# Mutating a nanobody against a DUF5672 domain-containing protein

The target, a DUF5672 domain-containing protein from Adineta steineri: MSTIKPIVTDYYPNIAVLVEFCTTDLIVTVVHNVNDHILSTWSIQIFHEKDNQYFIRNSTLAPLILSGKIILTYMNVVHGKNETNTLLTDLKFWQRVRGEKIFFFQIDSIMCRNSPHKITDYFQYDYIGYVDNGGFSLRSRNETLALLALRPYNKQMPEDVWYGLNLRQVNGLVAPVHIAKTFAVESLYYERPLGVHQFNLLCSVREKLFQTCSESRMAMFEKCK

The starting nanobody, numbered sequentially along its chain: QVQLVESGGGLVQPGGSLRLSCAASGFTFEDSFMNWYRQVPGQGLEWVTSISLSGKTYYADSVKGRFTVSRDNPKSTVSLQMNSLKPEDTGVYYCMAVLYYDEPSQHWGQGTQVTVSS

Folding the sequences together gives this model.
Amino acid sequence: MSTIKPIVTDYYPNIAVLVEFCTTDLIVTVVHNVNDHILSTWSIQIFHEKDNQYFIRNSTLAPLILSGKIILTYMNVVHGKNETNTLLTDLKFWQRVRGEKIFFFQIDSIMCRNSPHKITDYFQYDYIGYVDNGGFSLRSRNETLALLALRPYNKQMPEDVWYGLNLRQVNGLVAPVHIAKTFAVESLYYERPLGVHQFNLLCSVREKLFQTCSESRMAMFEKCK
Amino acid sequence: QVQLVESGGGLVQPGGSLRLSCAASGFTFEDSFMNWYRQVPGQGLEWVTSISLSGKTYYADSVKGRFTVSRDNPKSTVSLQMNSLKPEDTGVYYCMAVLYYDEPSQHWGQGTQVTVSS
């Protein structure tokens, strides 16, 4: 009697994930930026909508899509369902992500080429994202799914706070704050972070960050004078 | 030892204002997710508002536009400004801290009574 063989699926050890439904050149810019900062063995998964698929396929990302480096995944969006706290706590969404070590990024995030930090420096953690920064984070799929199966998400908390509090219940390792601040800057300054996301810093502090991460100008919500 | 001590409660007329304060000690306050909850008579414990480590604020629908949460990290305090108070705001207000870096835990204060009555 033969044993049942596992079903082979397109499942990657490491994957970078973007979820974006708008048509914007920022998709192309940020995906190229991320691709330049991950190893050639990583895959990139873009969850997209019907309206922006043609734009993505006909951009400078096309060779990466053809080679299989970029995987396009259609997601039918109902208005409001792409909110980060809802998305990153949805078991069905996590089941559609095609990798175990998952780097989430957004069109308002950027990785810094002059950083001494590499994304692989953080692989020991099952969650790393700094201060309200769940959309720019590195996570382990297995621990995330285990927690979501164990207990319901508390909607009174942002998802990153909830994961930070609870991942240890499934033996997930959450990065300590002094490590997390080197990963990403949003509201607290660090000189040479791996990346930046939606940062909201005093103008004088922003100028210091621009000196060590010139790419961060692309991630600004507000311009200093 | 972690402590959270609420103050500023009292009796106020409908339409009035109160400012609650929560003094924190025994932990790294700037690394905490801070919350206000209330125990309303005849209802369970109800979430009111939160303020994140970075100062992002979150409000229950019943208090949006009337309540403002703030934090003062140097003084290790979180405050709740309550304006346009209604009788349904009556209850015991609790400060709650979520520590999720390094030593994950949740800590509650003893509460302060707010009574809105004509």

Every structure and binding outcome described here is a computed prediction, not a measurement.

1. The first candidate combines S50->R, S54->D and Y58->R in the nanobody's CDR2. S50 grazes the target's Q156, S54 hydrogen-bonds to target D132, and Y58 rests against target P158. Predicted affinity is lower than for the starting design, which is kept. The candidate cannot be placed reliably on the target, and the loss cannot be assigned to any one mutation.

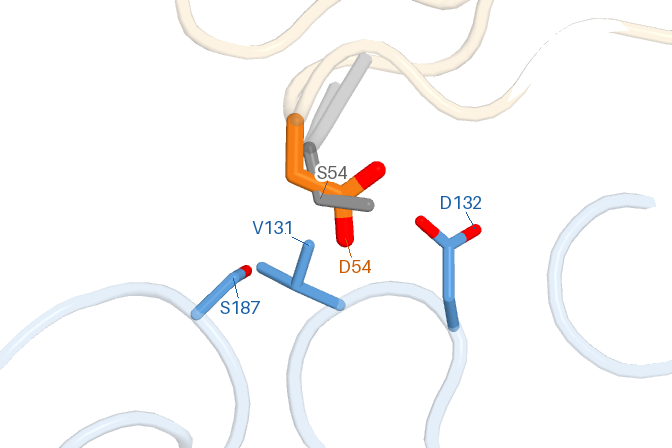
S54->D near target V131, D132 and S187, with the candidate laid onto the earlier pose, the old side chain gray, the new one orange and target residues blue. Each close-up shows one of several predicted models, with close polar atoms joined by dashes; the text goes by what most predictions agree on, which may be fewer bonds.

2. S54->P replaces the serine that hydrogen-bonds to target D132. The mutation is expected to hurt and is dropped. No dependable binding pose emerges. Proline cannot donate a hydrogen bond and also restricts the backbone, either of which could unsettle this part of CDR2.

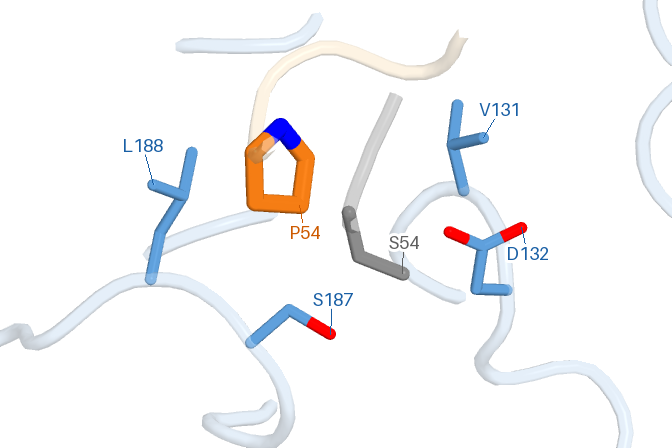
S54->P with target V131, D132, S187 and L188.

3. S54->D now comes alone, changing the same partner of target D132. Computed binding goes down, so serine stays. The pose is again uncertain. Aspartate, like proline, probably cannot replace the hydroxyl as a donor, and it brings a negative charge close to an acidic residue.

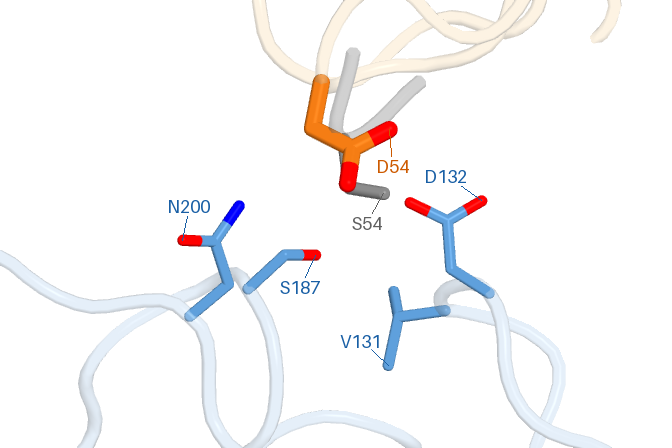
S54->D with target V131, D132, S187 and N200.

4. Y58->R, by itself, replaces the CDR2 ring that lies against target P158. Predicted affinity is higher, and this becomes the best design so far. R58 hydrogen-bonds to the backbone of target K155 and Q156. Its long side chain ends in several donors, which likely suit this loop's carbonyls better than a ring suits the proline. The same mutation was in candidate 1, where its companions apparently masked the benefit.

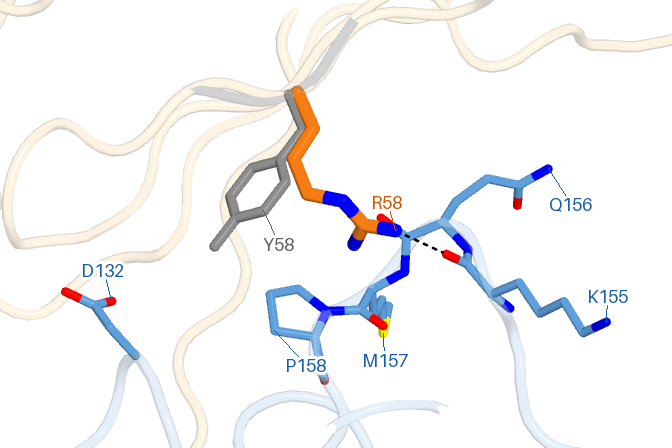
Y58->R with target K155, Q156, M157 and P158.

5. S105->T adds a methyl group to a CDR3 residue that only brushes target L165. The candidate ranks lower and is set aside. T105 makes glancing contact with target L165 and R168, while its neighbors rearrange. Nanobody Y100 gains a backbone hydrogen bond to target V177, and nanobody E103 a salt bridge to R168, but Y100 leaves target V161 and G164. The lost packing may outweigh the new polar contacts.

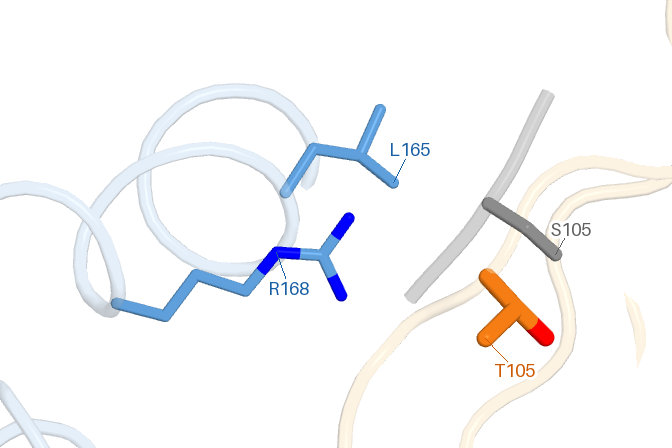
S105->T with target L165 and R168.

6. This candidate carries S52->R, Y100->M and S105->T. In CDR2, S52 hydrogen-bonds to target D132; in CDR3, Y100 covers target V161, G164 and L165, and S105 skims L165. The set is predicted to be deleterious and is not kept. The pose shifts, and R52 forms salt bridges with target D132 and D160. However, M100 hardly reaches target V177, T105 remains marginal, and nanobody L53 loses target V131. Weaker packing may cancel the charge pairing, though the individual effects cannot be separated.

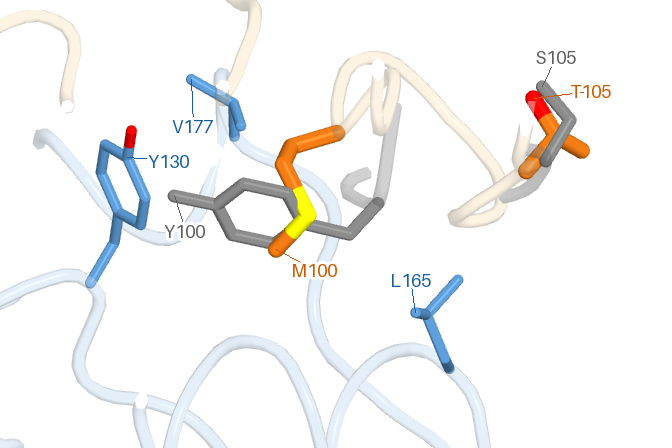
Y100->M and S105->T with target Y130, L165 and V177, the earlier nanobody laid onto the new pose.

7. S54->R, L99->M and S105->W are made together. S54 is the hydrogen-bond partner of target D132, while L99 and S105 in CDR3 each lightly touch target L165. Computed binding goes down sharply, and all three are discarded. With no reliable pose, contacts cannot explain the result, although replacing two small serines with very large residues could cause crowding.

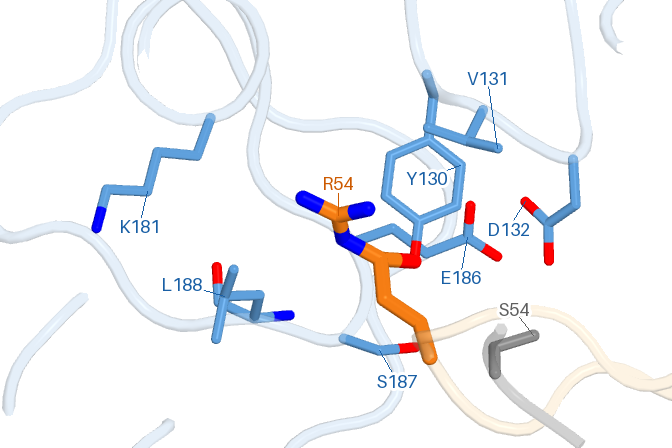
S54->R with target V131, D132, K181, E186, S187 and L188.

8. L53->E changes the CDR2 leucine that sits against target V131. Predicted affinity is much lower, so leucine remains. The candidate finds no convincing placement. Glutamate probably fits poorly because it puts a charge against a nonpolar valine, close to the target's acidic D132.

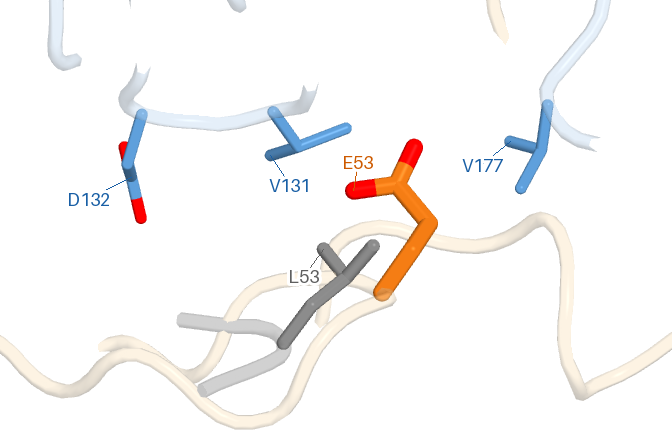
L53->E with target V131, D132 and V177.

9. S105->Y puts an aromatic ring where serine just reaches target L165. It is expected to hurt severely and is not carried forward. No trustworthy pose is found. Together with the threonine result, this suggests that CDR3 needs a small residue here, even though the serine contributes little direct contact.

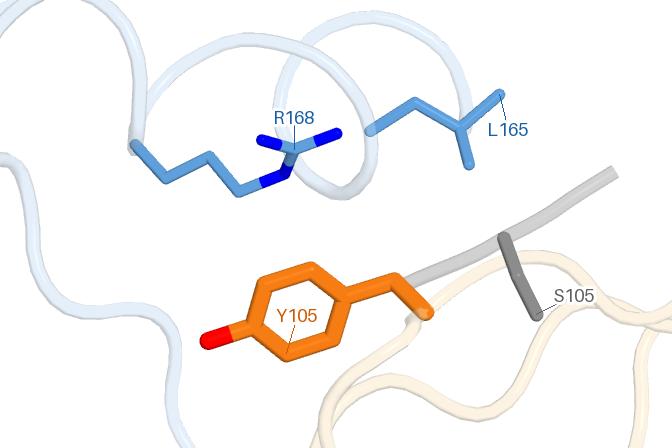
S105->Y with target L165 and R168.

10. Next come D31->L, S50->Y and P104->V, one in each CDR. D31 contacts target V177, S50 grazes target Q156, and P104 lies against target L165 and R168. The candidate ranks lower, leaving the best design so far unchanged. In a shifted pose, L31 touches target V177 and L188, Y50 meets target P158, and V104 contacts target G164 and L165. Nanobody Y100 loses G164, and nanobody Q106 loses L165. These mixed changes do not clearly explain the decline.

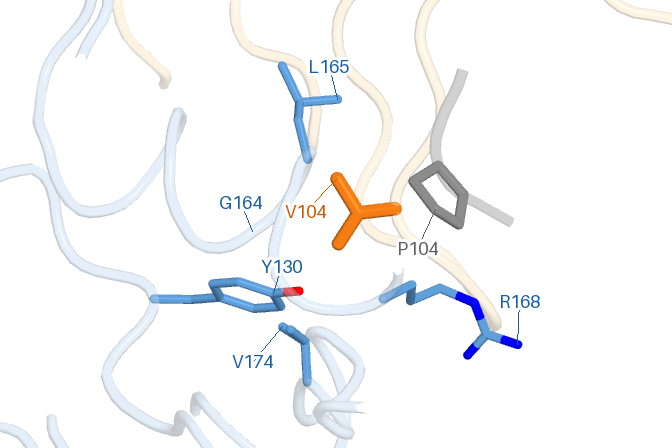
P104->V with target Y130, G164, L165, R168 and V174.

11. R58->V replaces the arginine bonded to the backbone of target K155 and Q156. Computed binding goes down, and arginine is retained. V58 makes no lasting contact with the target. A short, nonpolar side chain apparently offers neither the hydrogen bonds of arginine nor the reach of the original tyrosine.

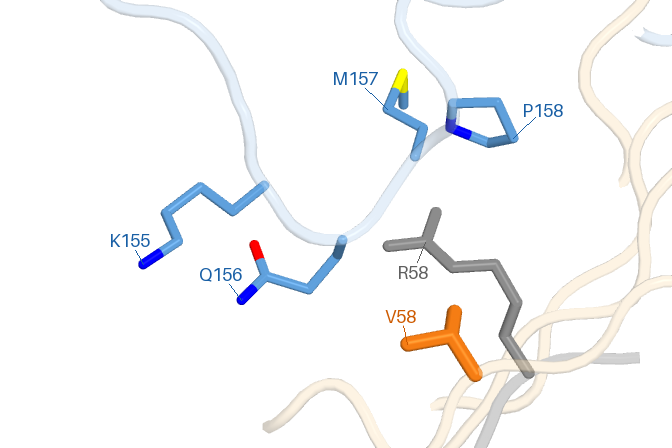
R58->V with target K155, Q156, M157 and P158.

12. Y100->G removes the CDR3 side chain covering target V161, G164 and L165. The mutation is predicted to be strongly deleterious and is dropped. The pose becomes uncertain. Glycine likely leaves this helical surface uncovered and makes the loop more flexible.

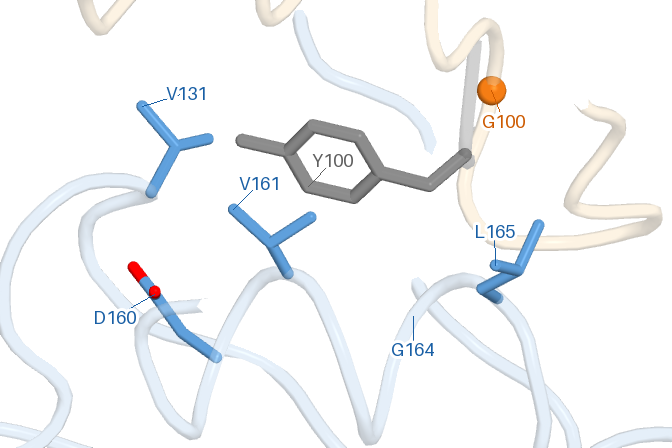
Y100->G with target V131, V161, G164 and L165, the candidate laid onto the earlier pose.

13. D31->Y, S52->R and P104->W again alter all three CDRs. D31 touches target V177, S52 hydrogen-bonds to target D132, and P104 rests on target L165 and R168. Predicted affinity is much higher, and all three join R58 in the best design so far. The pose shifts, with Y31 contacting target V177 and L188. R52 forms salt bridges with target D132 and D160 and hydrogen-bonds to the backbone of V131 and D132. W104 spreads over target V161, G164, L165 and V174, and its backbone bonds to R168. Nanobody Y100 gives up V161 and G164 and now lies against target V131 and V177. Broader nonpolar coverage plus charge pairing plausibly explains the gain, but no mutation can be credited alone, and R52 also appeared in the lower-ranked candidate 6.

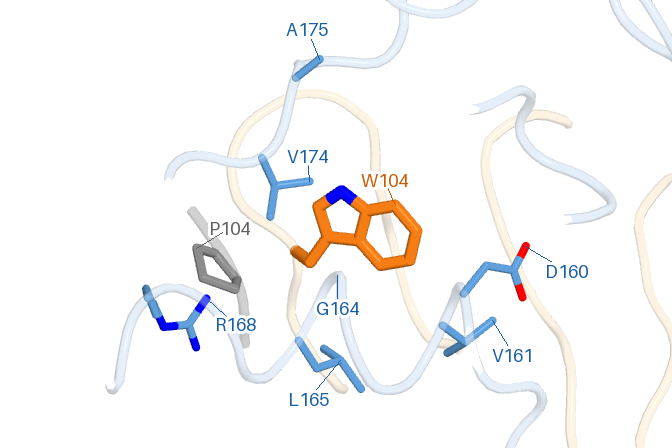
P104->W with target V161, G164, L165, R168, V174 and A175.

14. K56->H changes a CDR2 lysine that now forms a salt bridge with target E186 and a hydrogen bond with target Q198. The candidate ranks lower, so lysine stays. H56 holds no steady contact, nanobody S54 loses its bond to target D132, and nanobody Y101 loses its packing against target V177. Histidine, shorter and mostly uncharged, probably cannot stand in for lysine here.

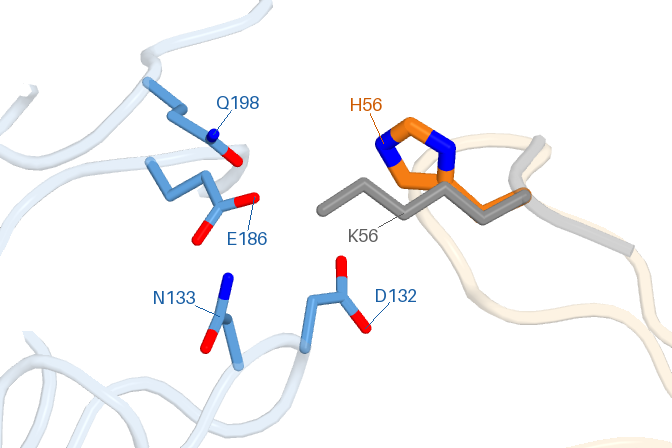
K56->H with target D132, N133, E186 and Q198.

15. Y100->M replaces the CDR3 tyrosine in its new setting against target V131 and V177. The mutation is predicted to be beneficial and is kept. M100 preserves both contacts and adds a backbone hydrogen bond with V177. Nanobody Y101 gains packing and a backbone bond with target H178, and nanobody L53 regains V131, although a few other contacts are lost. Flexible methionine may let the loop settle closer to the target's backbone. Candidate 6 also had M100 but lacked W104 to cover the helix, so the benefit may depend on context.

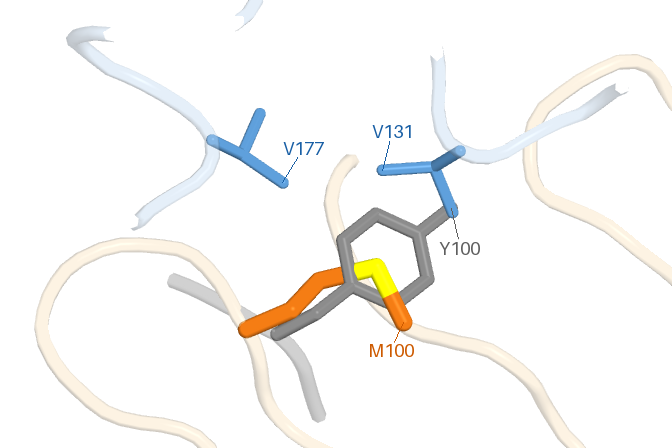
Y100->M with target V131 and V177.

The best design overall carries D31->Y, S52->R, Y58->R, Y100->M and P104->W. It has a confidently modelled interface and much higher predicted affinity than the start.

Its sequence: QVQLVESGGGLVQPGGSLRLSCAASGFTFEYSFMNWYRQVPGQGLEWVTSIRLSGKTRYADSVKGRFTVSRDNPKSTVSLQMNSLKPEDTGVYYCMAVLMYDEWSQHWGQGTQVTVSS

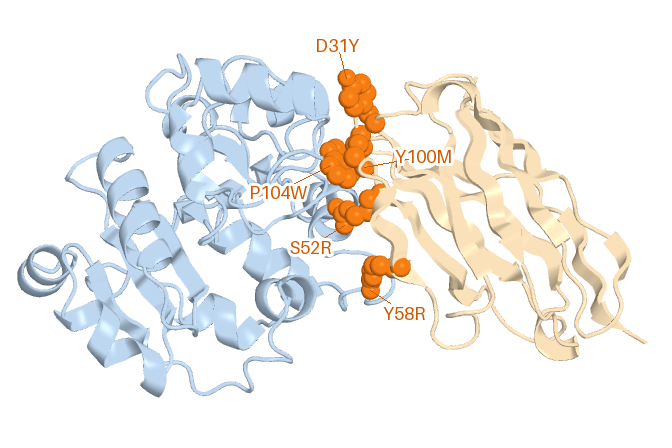
The final complex, with the target pale blue, the nanobody pale orange and the side chains that differ from the start as orange spheres.

Against this target, the predictions favor broad nonpolar coverage beside well-placed positive charges. Nanobody W104 and V98 cover the helix bearing target V161 and L165, helped by nanobody F33. Nanobody Y31, L53 and M100 supply aromatic or aliphatic surface around target V131, V177 and L188, while the CDR3 backbone pairs with target V177 and H178. In CDR2, the favored choices are arginine at 52 for target D132 and D160, serine at 54 for D132, and arginine at 58 for the backbone of K155 and Q156. Support for Y31, R52 and W104 applies to them as a group. Lysine is preferred to histidine at 56, although it holds no steady contact in the final model.

The predictions argue against acidic residues at nanobody positions 53 and 54, proline at 54, valine at 58, glycine at 100, and enlarging the serine at 105.